Editing a nanobody against a Streptomyces M91 family zinc metallopeptidase

Target sequence: MGNARTLRISVGLAVLTTLSSVGLITGTAPSAQALISVSPQASSAFGKCMKNYRAEDESGDPLNIVRYLEFNPHNVKIVLNNGAPQDPGDSFTRPADDDWADAQNGSGTDSVIAWNSTDTRPMSDGPRRDPCAQLYHEMAHALDMARGTLNLHWCRGAPRIQTDEVVAVFAENAYRSYRNLPTRTAYGTESGPAKLPDSVDDC

Starting nanobody, numbered sequentially along the chain: QVQLVESGGGLVQAEGSLRLSCLVSGDPLDMNDIGWYRQAPGKQREFVARIINEGITNYADSVRGRFTISKDNSKKTLYLQMGSLQPEDTAVYYCRLLDYRAYWGQGTQVTVSS

Folding the sequences together gives this model.
């Protein structure tokens, strides 16, 4: 679980100290969702996922991704991409201003998650999709964008997969394990499924 | 197409006040992440204030206590009430809406004279 170590090392303790700084924002009530904005259409589905991430109080957010997003200075906007019944949408994350450089260079940037909140389709390269696991996957991308740590290079230990997707699938698997959902062992590519590495550190 | 148009900028003396407006037109999903940024000559654009979700507000430290952000959803208008203005507040002020993507206005000039 190498990337969990990378995600934990520099941010966990600092995020706790910035919680007291949120109270300095004039007129703002302290809310677990103050720095994550959500379209009205996504609000109910997002609320259900947030109960999962927080309801057990222990590890519904096993890599502290939601916690770090709520206390970092870059916003994440969540909008739906459910598509039509005959043409369901995919979930994805992108920099809000197309600031791909700031997503990678340590500066950080805001992001938008386009989320299919009803997606339970089987995956050809793994278990059935779960909307909250999928949202957690996208939040891992958003956290990398917020920190400027998004890594789009190919993973050395899995050279058909980009490192950012290895990171996000490992985050997704941490959530899936917490929920007793089957975990992913591969990632879909144009040339067929590629096996995940043993650890993000192998990238 | 979502469009943002700022107004209300101008020249004002130090310690004065201005009220900026930003009219949002087109079909945005919502106004749940909307705010003001500014860019002084020779500097990078910087965050000023934003409203998130149901009215949670964030302010840059440099403007906290002097500026007040608000919105009127029925008029699709964002406001920035700027008080106790200083020469350091001189900048082009931009409205920004975060929707499917970020949308930016063209900016309005604020100049604070000594």
């Amino acid at each position: 679980m190498g990337n969990a170590r990378t995600l934990r090392i520099s941010v966990g303790l600092a995020v706790l100290t910035t919680l007291s700084s949120v109270g300095l924002i004039t007129g703002t009530a302290p809310s677990a969702q103050a720095l994550i904005s959500v379209s009205p259409q996504a609000s109910s589905a997002f609320g259900k996922c947030m109960k999962n991430y927080r309801a057990e109080d222990e590890s519904g957010d096993p890599l502290n991704i939601v916690r770090y997003l709520e206390f970092n200075p870059h916003n994440v906007k969540i909008v739906l991409n459910n598509g039509a019944p005959q043409d369901p949408g995919d979930s994805f994350t992108r920099p809000a201003d197309d600031d791909w450089a700031d997503a990678q260079n340590g500066s950080g940037t805001d992001s938008v998650i386009a989320w299919n909140s009803t997606d339970t389709r089987p995956m050809s390269d793994g278990p059935r999709r779960d909307p909250c696991a999928q949202l957690y996957h996208e939040m891992a991308h958003a956290l990398d964008m917020a920190r400027g740590t998004l890594n789009l290079h190919w993973c050395r230990g899995a050279p058909r997969i980009q490192t950012d997707e290895v990171v996000a699938v490992f985050a997704e698997n941490a959530y899936r394990s917490y929920r007793n959902l089957p975990t992913r062992t591969a990632y879909g590519t144009e040339s067929g499924p590629a096996k995940l590495p043993d650890s993000v550190d192998d990238c | 197409q979502v469009q943002l148009v700022e107004s209300g900028g101008g020249l004002v003396q130090a310690e004065g006040s201005l009220r900026l407006s930003c009219l949002v037109s087109g079909d945005p999903l919502d106004m749940n992440d909307i705010g003001w940024y500014r860019q002084a000559p020779g500097k990078q654009r910087e965050f000023v204030a934003r409203i998130i979700n149901e009215g949670i507000t964030n302010y840059a430290d440099s403007v906290r206590g002097r500026f007040t952000i608000s919105k009127d959803n029925s008029k699709k208008t964002l406001y920035l009430q700027m008080g106790s203005l200083q020469p350091e507040d001189t900048a082009v002020y931009y409205c920004r809406l975060l929707d499917y993507r970020a949308y930016w206005g063209q900016g309005t000039q604020v100049t604070v004279s000594s």

All structures and binding effects described here are computed predictions, not measurements.

Round 1 makes R50T in the binder's CDR2, where the arginine hydrogen-bonds to and rests against target N75. How does it fare?

Prediction: It scores far below the starting design, which remains the current lead. No reliable pose emerges, probably because threonine is too short to reach N75.

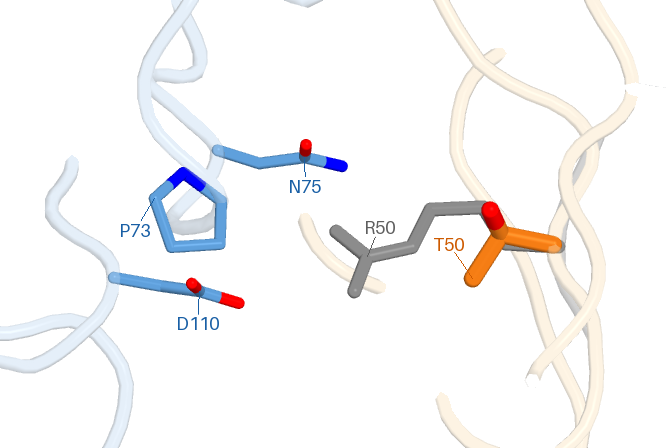
R50T overlaid on the earlier pose near target P73, N75 and D110, with old side chains gray, new ones orange and target residues blue. These views use one predicted model apiece and draw its polar contacts as dashes; only those that persist from model to model count as bonds in the text.

Round 2 tries N32Y/R101N. N32, in CDR1, hydrogen-bonds to the backbone of target V38, while R101, in CDR3, lies near the similarly charged target R94. What happens?

Prediction: The pair scores far below the current lead, and its placement is uncertain. Tyrosine may not fit where asparagine did, outweighing any relief of repulsion, but the edits cannot be separated.

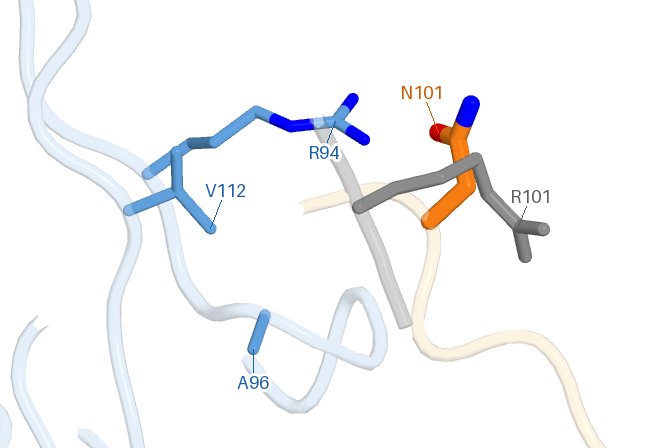
R101N overlaid on the earlier pose near target R94, A96 and V112.

What does R50L/N53K do in round 3? R50 bonds to target N75, and N53, also in CDR2, hydrogen-bonds to the backbone of target I36 and V38 while touching S37.

Prediction: It scores below the current lead and docks differently. L50 meets target F71, and K53 bonds to the backbone of target A146. Losing both polar anchors plausibly releases the original pose.

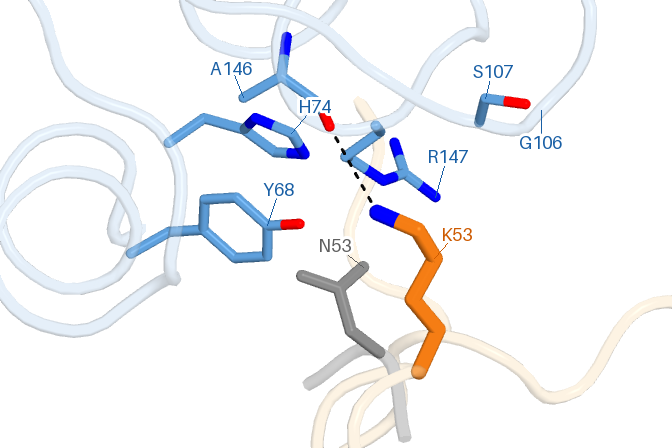
N53K near target Y68, H74, A146 and R147, with the old binder overlaid.

Round 4 brings N58S/L98M. N58, in CDR2, only grazes target L35; L98, in CDR3, sits against target K77, A96 and V112, its backbone bonding to K77. What follows?

Prediction: Scoring above the current lead, this variant replaces it. S58 has no lasting contact, and binder D33 loses its bond to target N75. M98 keeps the K77 and A96 contacts and trades V112 for D110. Flexible methionine may fit this partly polar patch better, though either edit could be responsible.

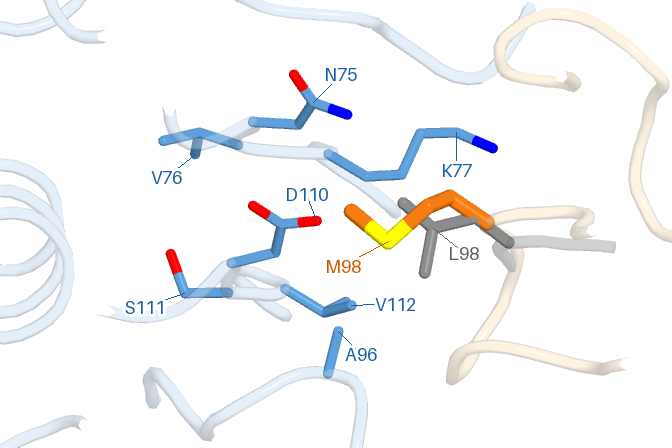
L98M among target K77, A96, D110 and V112.

Round 5 makes N32D, changing the amide that bonds to the backbone of target V38. How does it compare?

Prediction: The edit scores far below the current lead, with no dependable pose. Aspartate has nearly the same shape but adds a charge and cannot donate a hydrogen bond, suggesting that the neutral amide matters.

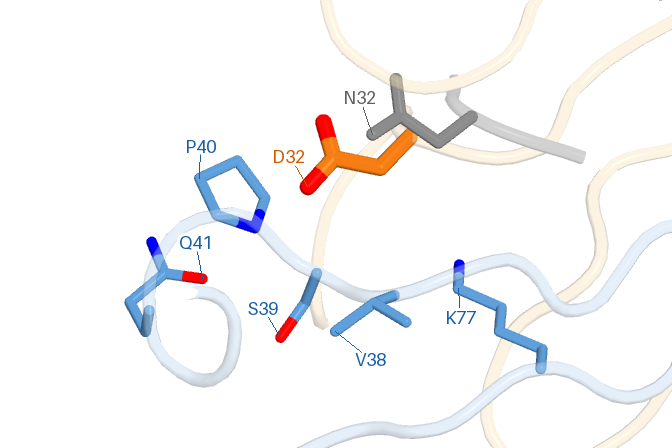
N32D beside target V38, S39 and P40.

Round 6 pairs R50V/I56Y in CDR2. R50 bonds to target N75, and I56 has no consistent contact in the current lead. What results?

Prediction: The model cannot place this variant reliably, and it scores far below the current lead. Tyrosine's part is unknown, but every replacement of R50 has fared poorly, consistent with a need for its long polar reach.

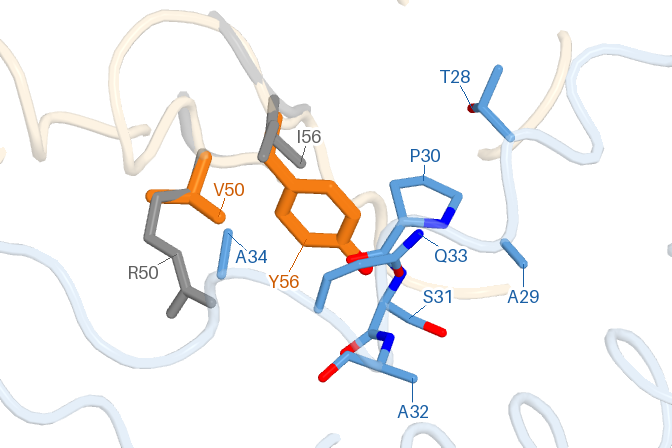
R50V/I56Y overlaid on the earlier pose near target A32, Q33 and A34.

In round 7, L29F/Y100W changes a CDR1 and a CDR3 residue that both lean on target V79. What is the effect?

Prediction: Together they score far below the current lead and leave the pose unresolved. Two enlarged side chains may crowd the same valine, or just one may be at fault.

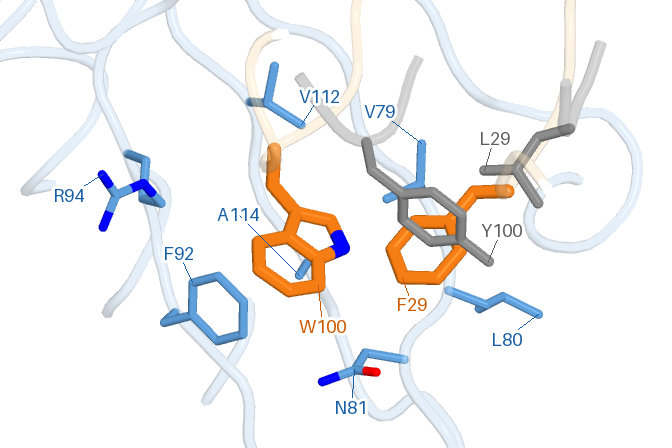
L29F/Y100W with target V79, N81, F92 and A114.

What about D30N/N53F in round 8? D30, in CDR1, touches target S39 and P40 and forms a salt bridge with K77; N53 bonds to the backbone of target I36 and V38.

Prediction: This design scores far below the current lead, without a trustworthy pose. Asparagine lacks the charge for the bridge and phenylalanine's ring cannot make those bonds, so either loss could explain it.

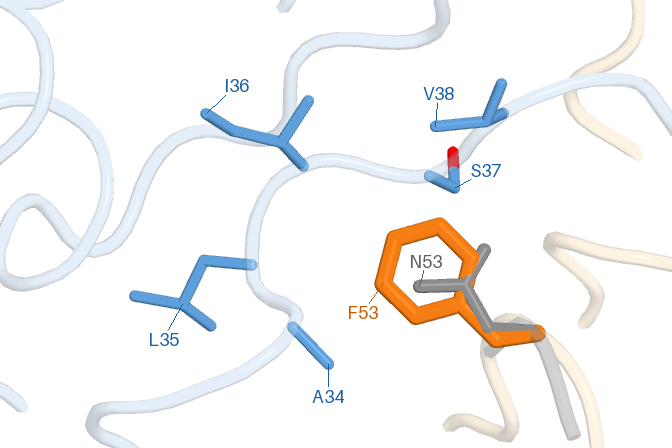
N53F overlaid on the earlier pose near target I36, S37 and V38.

Round 9 tries L29D/Y100W, at the two positions resting on target V79. Where does it land?

Prediction: It scores above the current lead and is carried forward. D29 makes no stable contact, but W100 covers target V79, N81, F92 and A114, and its backbone bonds to R94. Binder D30 gains a bond to target S39 and binder S58 touches target A32, while binder W104 stops packing against target D97. The broad indole probably suits this largely nonpolar patch. Since round 7 also had W100, phenylalanine at 29 was the likely trouble there.

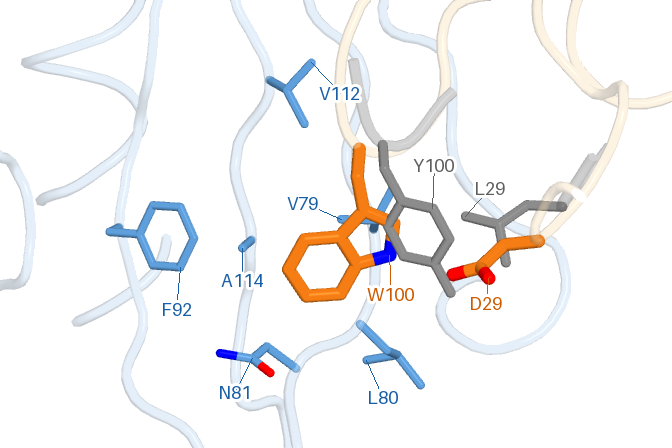
L29D/Y100W with target V79, N81, F92 and A114.

Round 10 makes Y59K in CDR2, where the tyrosine just brushes target A32. How does it do?

Prediction: Lysine scores below the current lead. It finds no regular partner, and binder S58 loses contact with target A32. Tyrosine may help position this stretch of the binder.

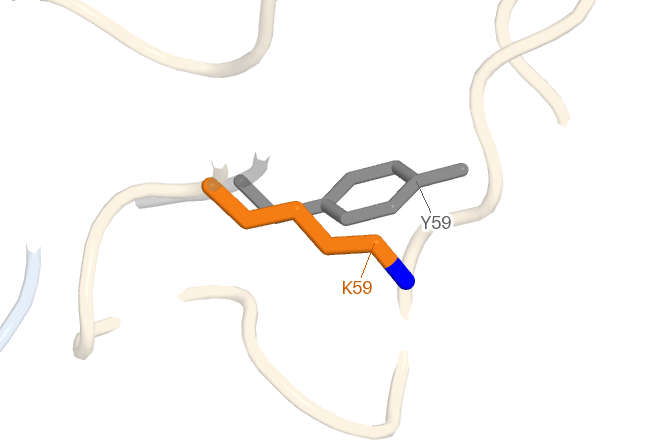
Y59K, with no target residue close enough to draw.

Round 11 applies S58N, restoring the original asparagine where serine touches target A32. What comes of it?

Prediction: It scores level with the current lead, so serine stays. N58 bonds to the backbone of target Q33 without evident benefit, hinting that methionine drove the gain in round 4.

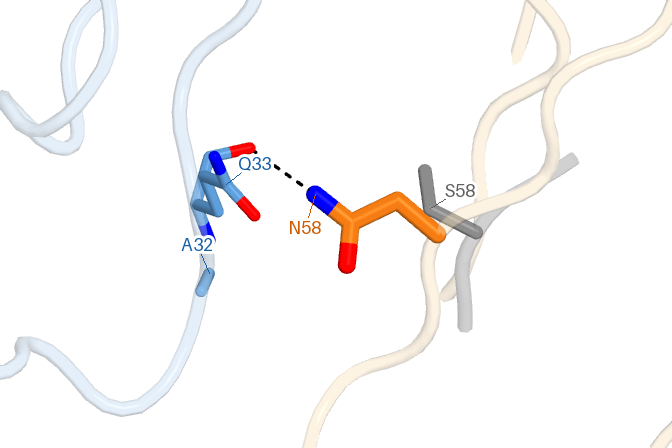
S58N beside target A32 and Q33.

How does S58W/Y59L fare in round 12? S58 rests on target A32, which Y59 only skims.

Prediction: No convincing pose forms, and the pair scores far below the current lead. Tryptophan may be too bulky where serine and asparagine both fit, or the tyrosine may again be missed.

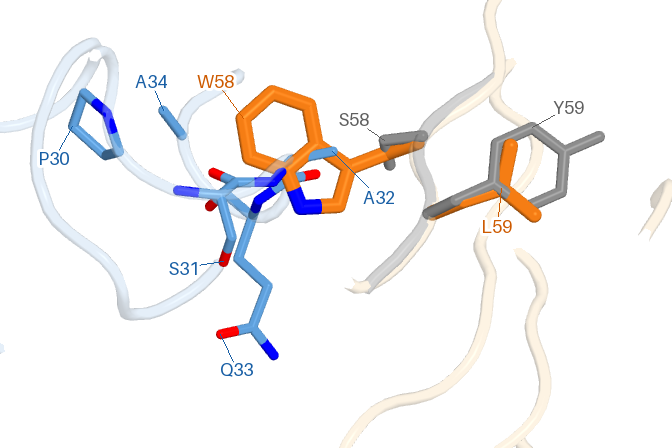
S58W/Y59L overlaid on the earlier pose near target S31, A32 and Q33.

Round 13 tests E54I/I56K in CDR2. E54 has no persistent contact, while I56 now lies against target L35. What is the outcome?

Prediction: It scores far below the current lead, with its position in doubt. Lysine is probably a poor partner for the nonpolar leucine; the contacts say nothing about E54I.

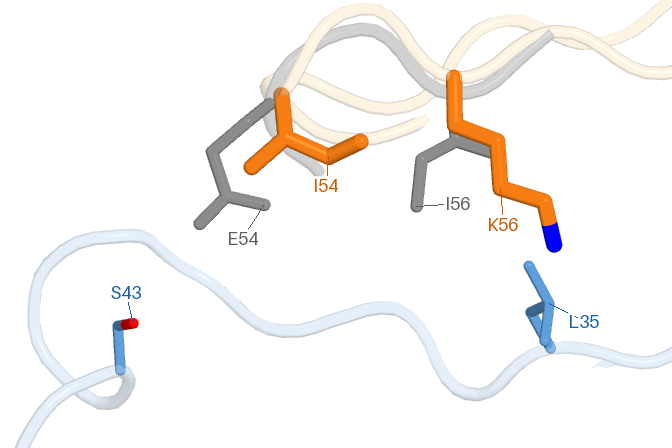
E54I/I56K overlaid on the earlier pose near target L35 and S43.

Round 14 combines Y59W/R96S. Y59 lightly touches target A32, and R96, in CDR3, forms salt bridges with target D97 and D110. What happens?

Prediction: The combination scores far below the current lead and yields no firm pose. Serine cannot balance the two aspartates, a likely cost, although tryptophan may contribute.

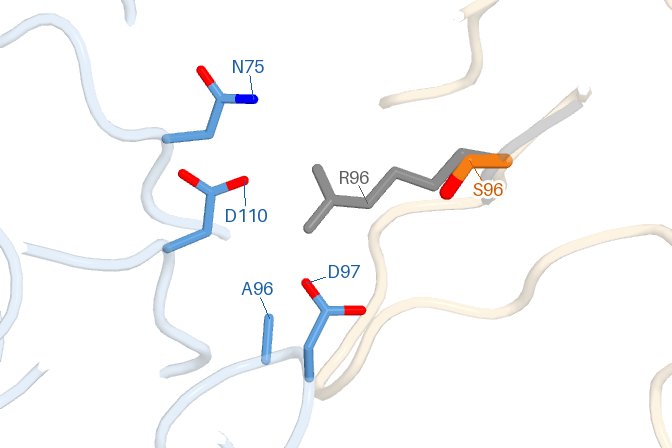
R96S overlaid on the earlier pose near target D97 and D110.

Round 15 makes D99Y in CDR3, where the aspartate forms a salt bridge with target K77. How does it compare?

Prediction: Tyrosine scores above the current lead and is kept. Y99 settles on target V79, and binder I56 gains target A34. Three binder contacts go: I52 with target L35, S58 with target A32, and W100's backbone bond to target R94. With binder D30 still pairing with K77, covering the valine may be worth more than a second bridge.

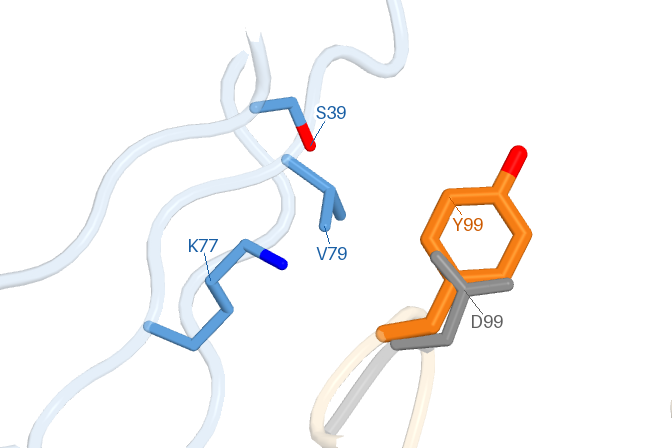
D99Y near target S39, K77 and V79.

Round 16 introduces D29N/A102Y. D29's backbone now bonds to target Q41; A102, in CDR3, nestles against target A96 with a backbone-to-backbone hydrogen bond. What follows?

Prediction: Lacking a credible pose, the variant scores far below the current lead. Asparagine could keep a backbone bond, so crowding by tyrosine is the likelier, though untested, cause.

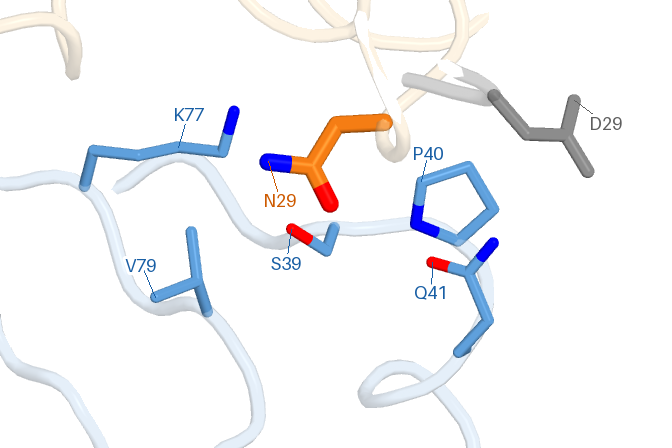
D29N overlaid on the earlier pose near target S39, P40 and Q41.

What does D33I/Y99W do in round 17? D33, in CDR1, touches and hydrogen-bonds to target S37, and Y99 lies on target V79.

Prediction: It scores far below the current lead and cannot be docked with confidence. Isoleucine's side chain cannot bond to the serine, and tryptophan may be oversized beside binder W100; neither is tested alone.

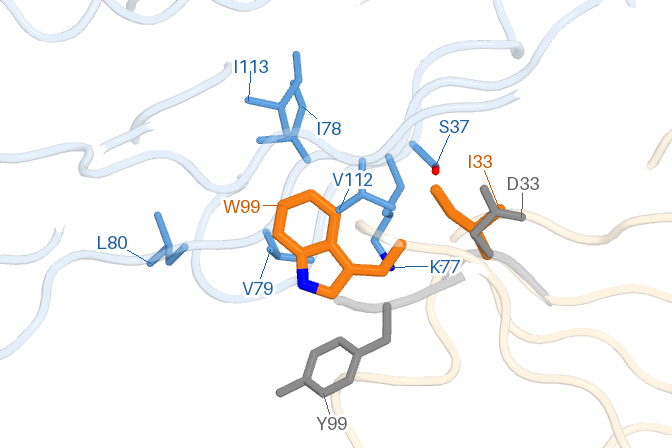
D33I/Y99W overlaid on the earlier pose near target S37, K77 and V79.

The best design comes from round 15 and carries L29D/N58S/L98M/D99Y/Y100W. It scores far above the start, with a confidently modelled interface.

Final sequence: QVQLVESGGGLVQAEGSLRLSCLVSGDPDDMNDIGWYRQAPGKQREFVARIINEGITSYADSVRGRFTISKDNSKKTLYLQMGSLQPEDTAVYYCRLMYWRAYWGQGTQVTVSS

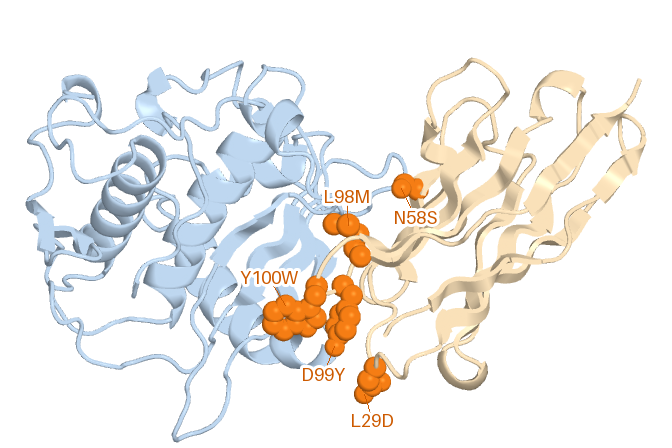
The final complex, with the target pale blue, the binder pale orange and changed side chains as orange spheres.

What does this target want from a binder? The predictions favor polar anchors: N32 and N53 for the target backbone at I36 and V38, D33 for target S37, and R50 for target N75. They also favor matched charges, with D30 facing target K77 and R96 facing target D97 and D110. Of these binder positions, only 32 and 50 were edited alone.

The predicted gains center on CDR3: flexible M98 against target K77 and A96, aromatic Y99 on target V79, and broad W100 across target V79, N81, F92 and A114. Binder position 58 accepts serine or asparagine, and 59 prefers tyrosine to lysine. The predictions argue against shortening R50, charging N32 or placing phenylalanine at 29 alongside W100 and, less certainly, against lysine at 56 or bulky rings at 58 and 102.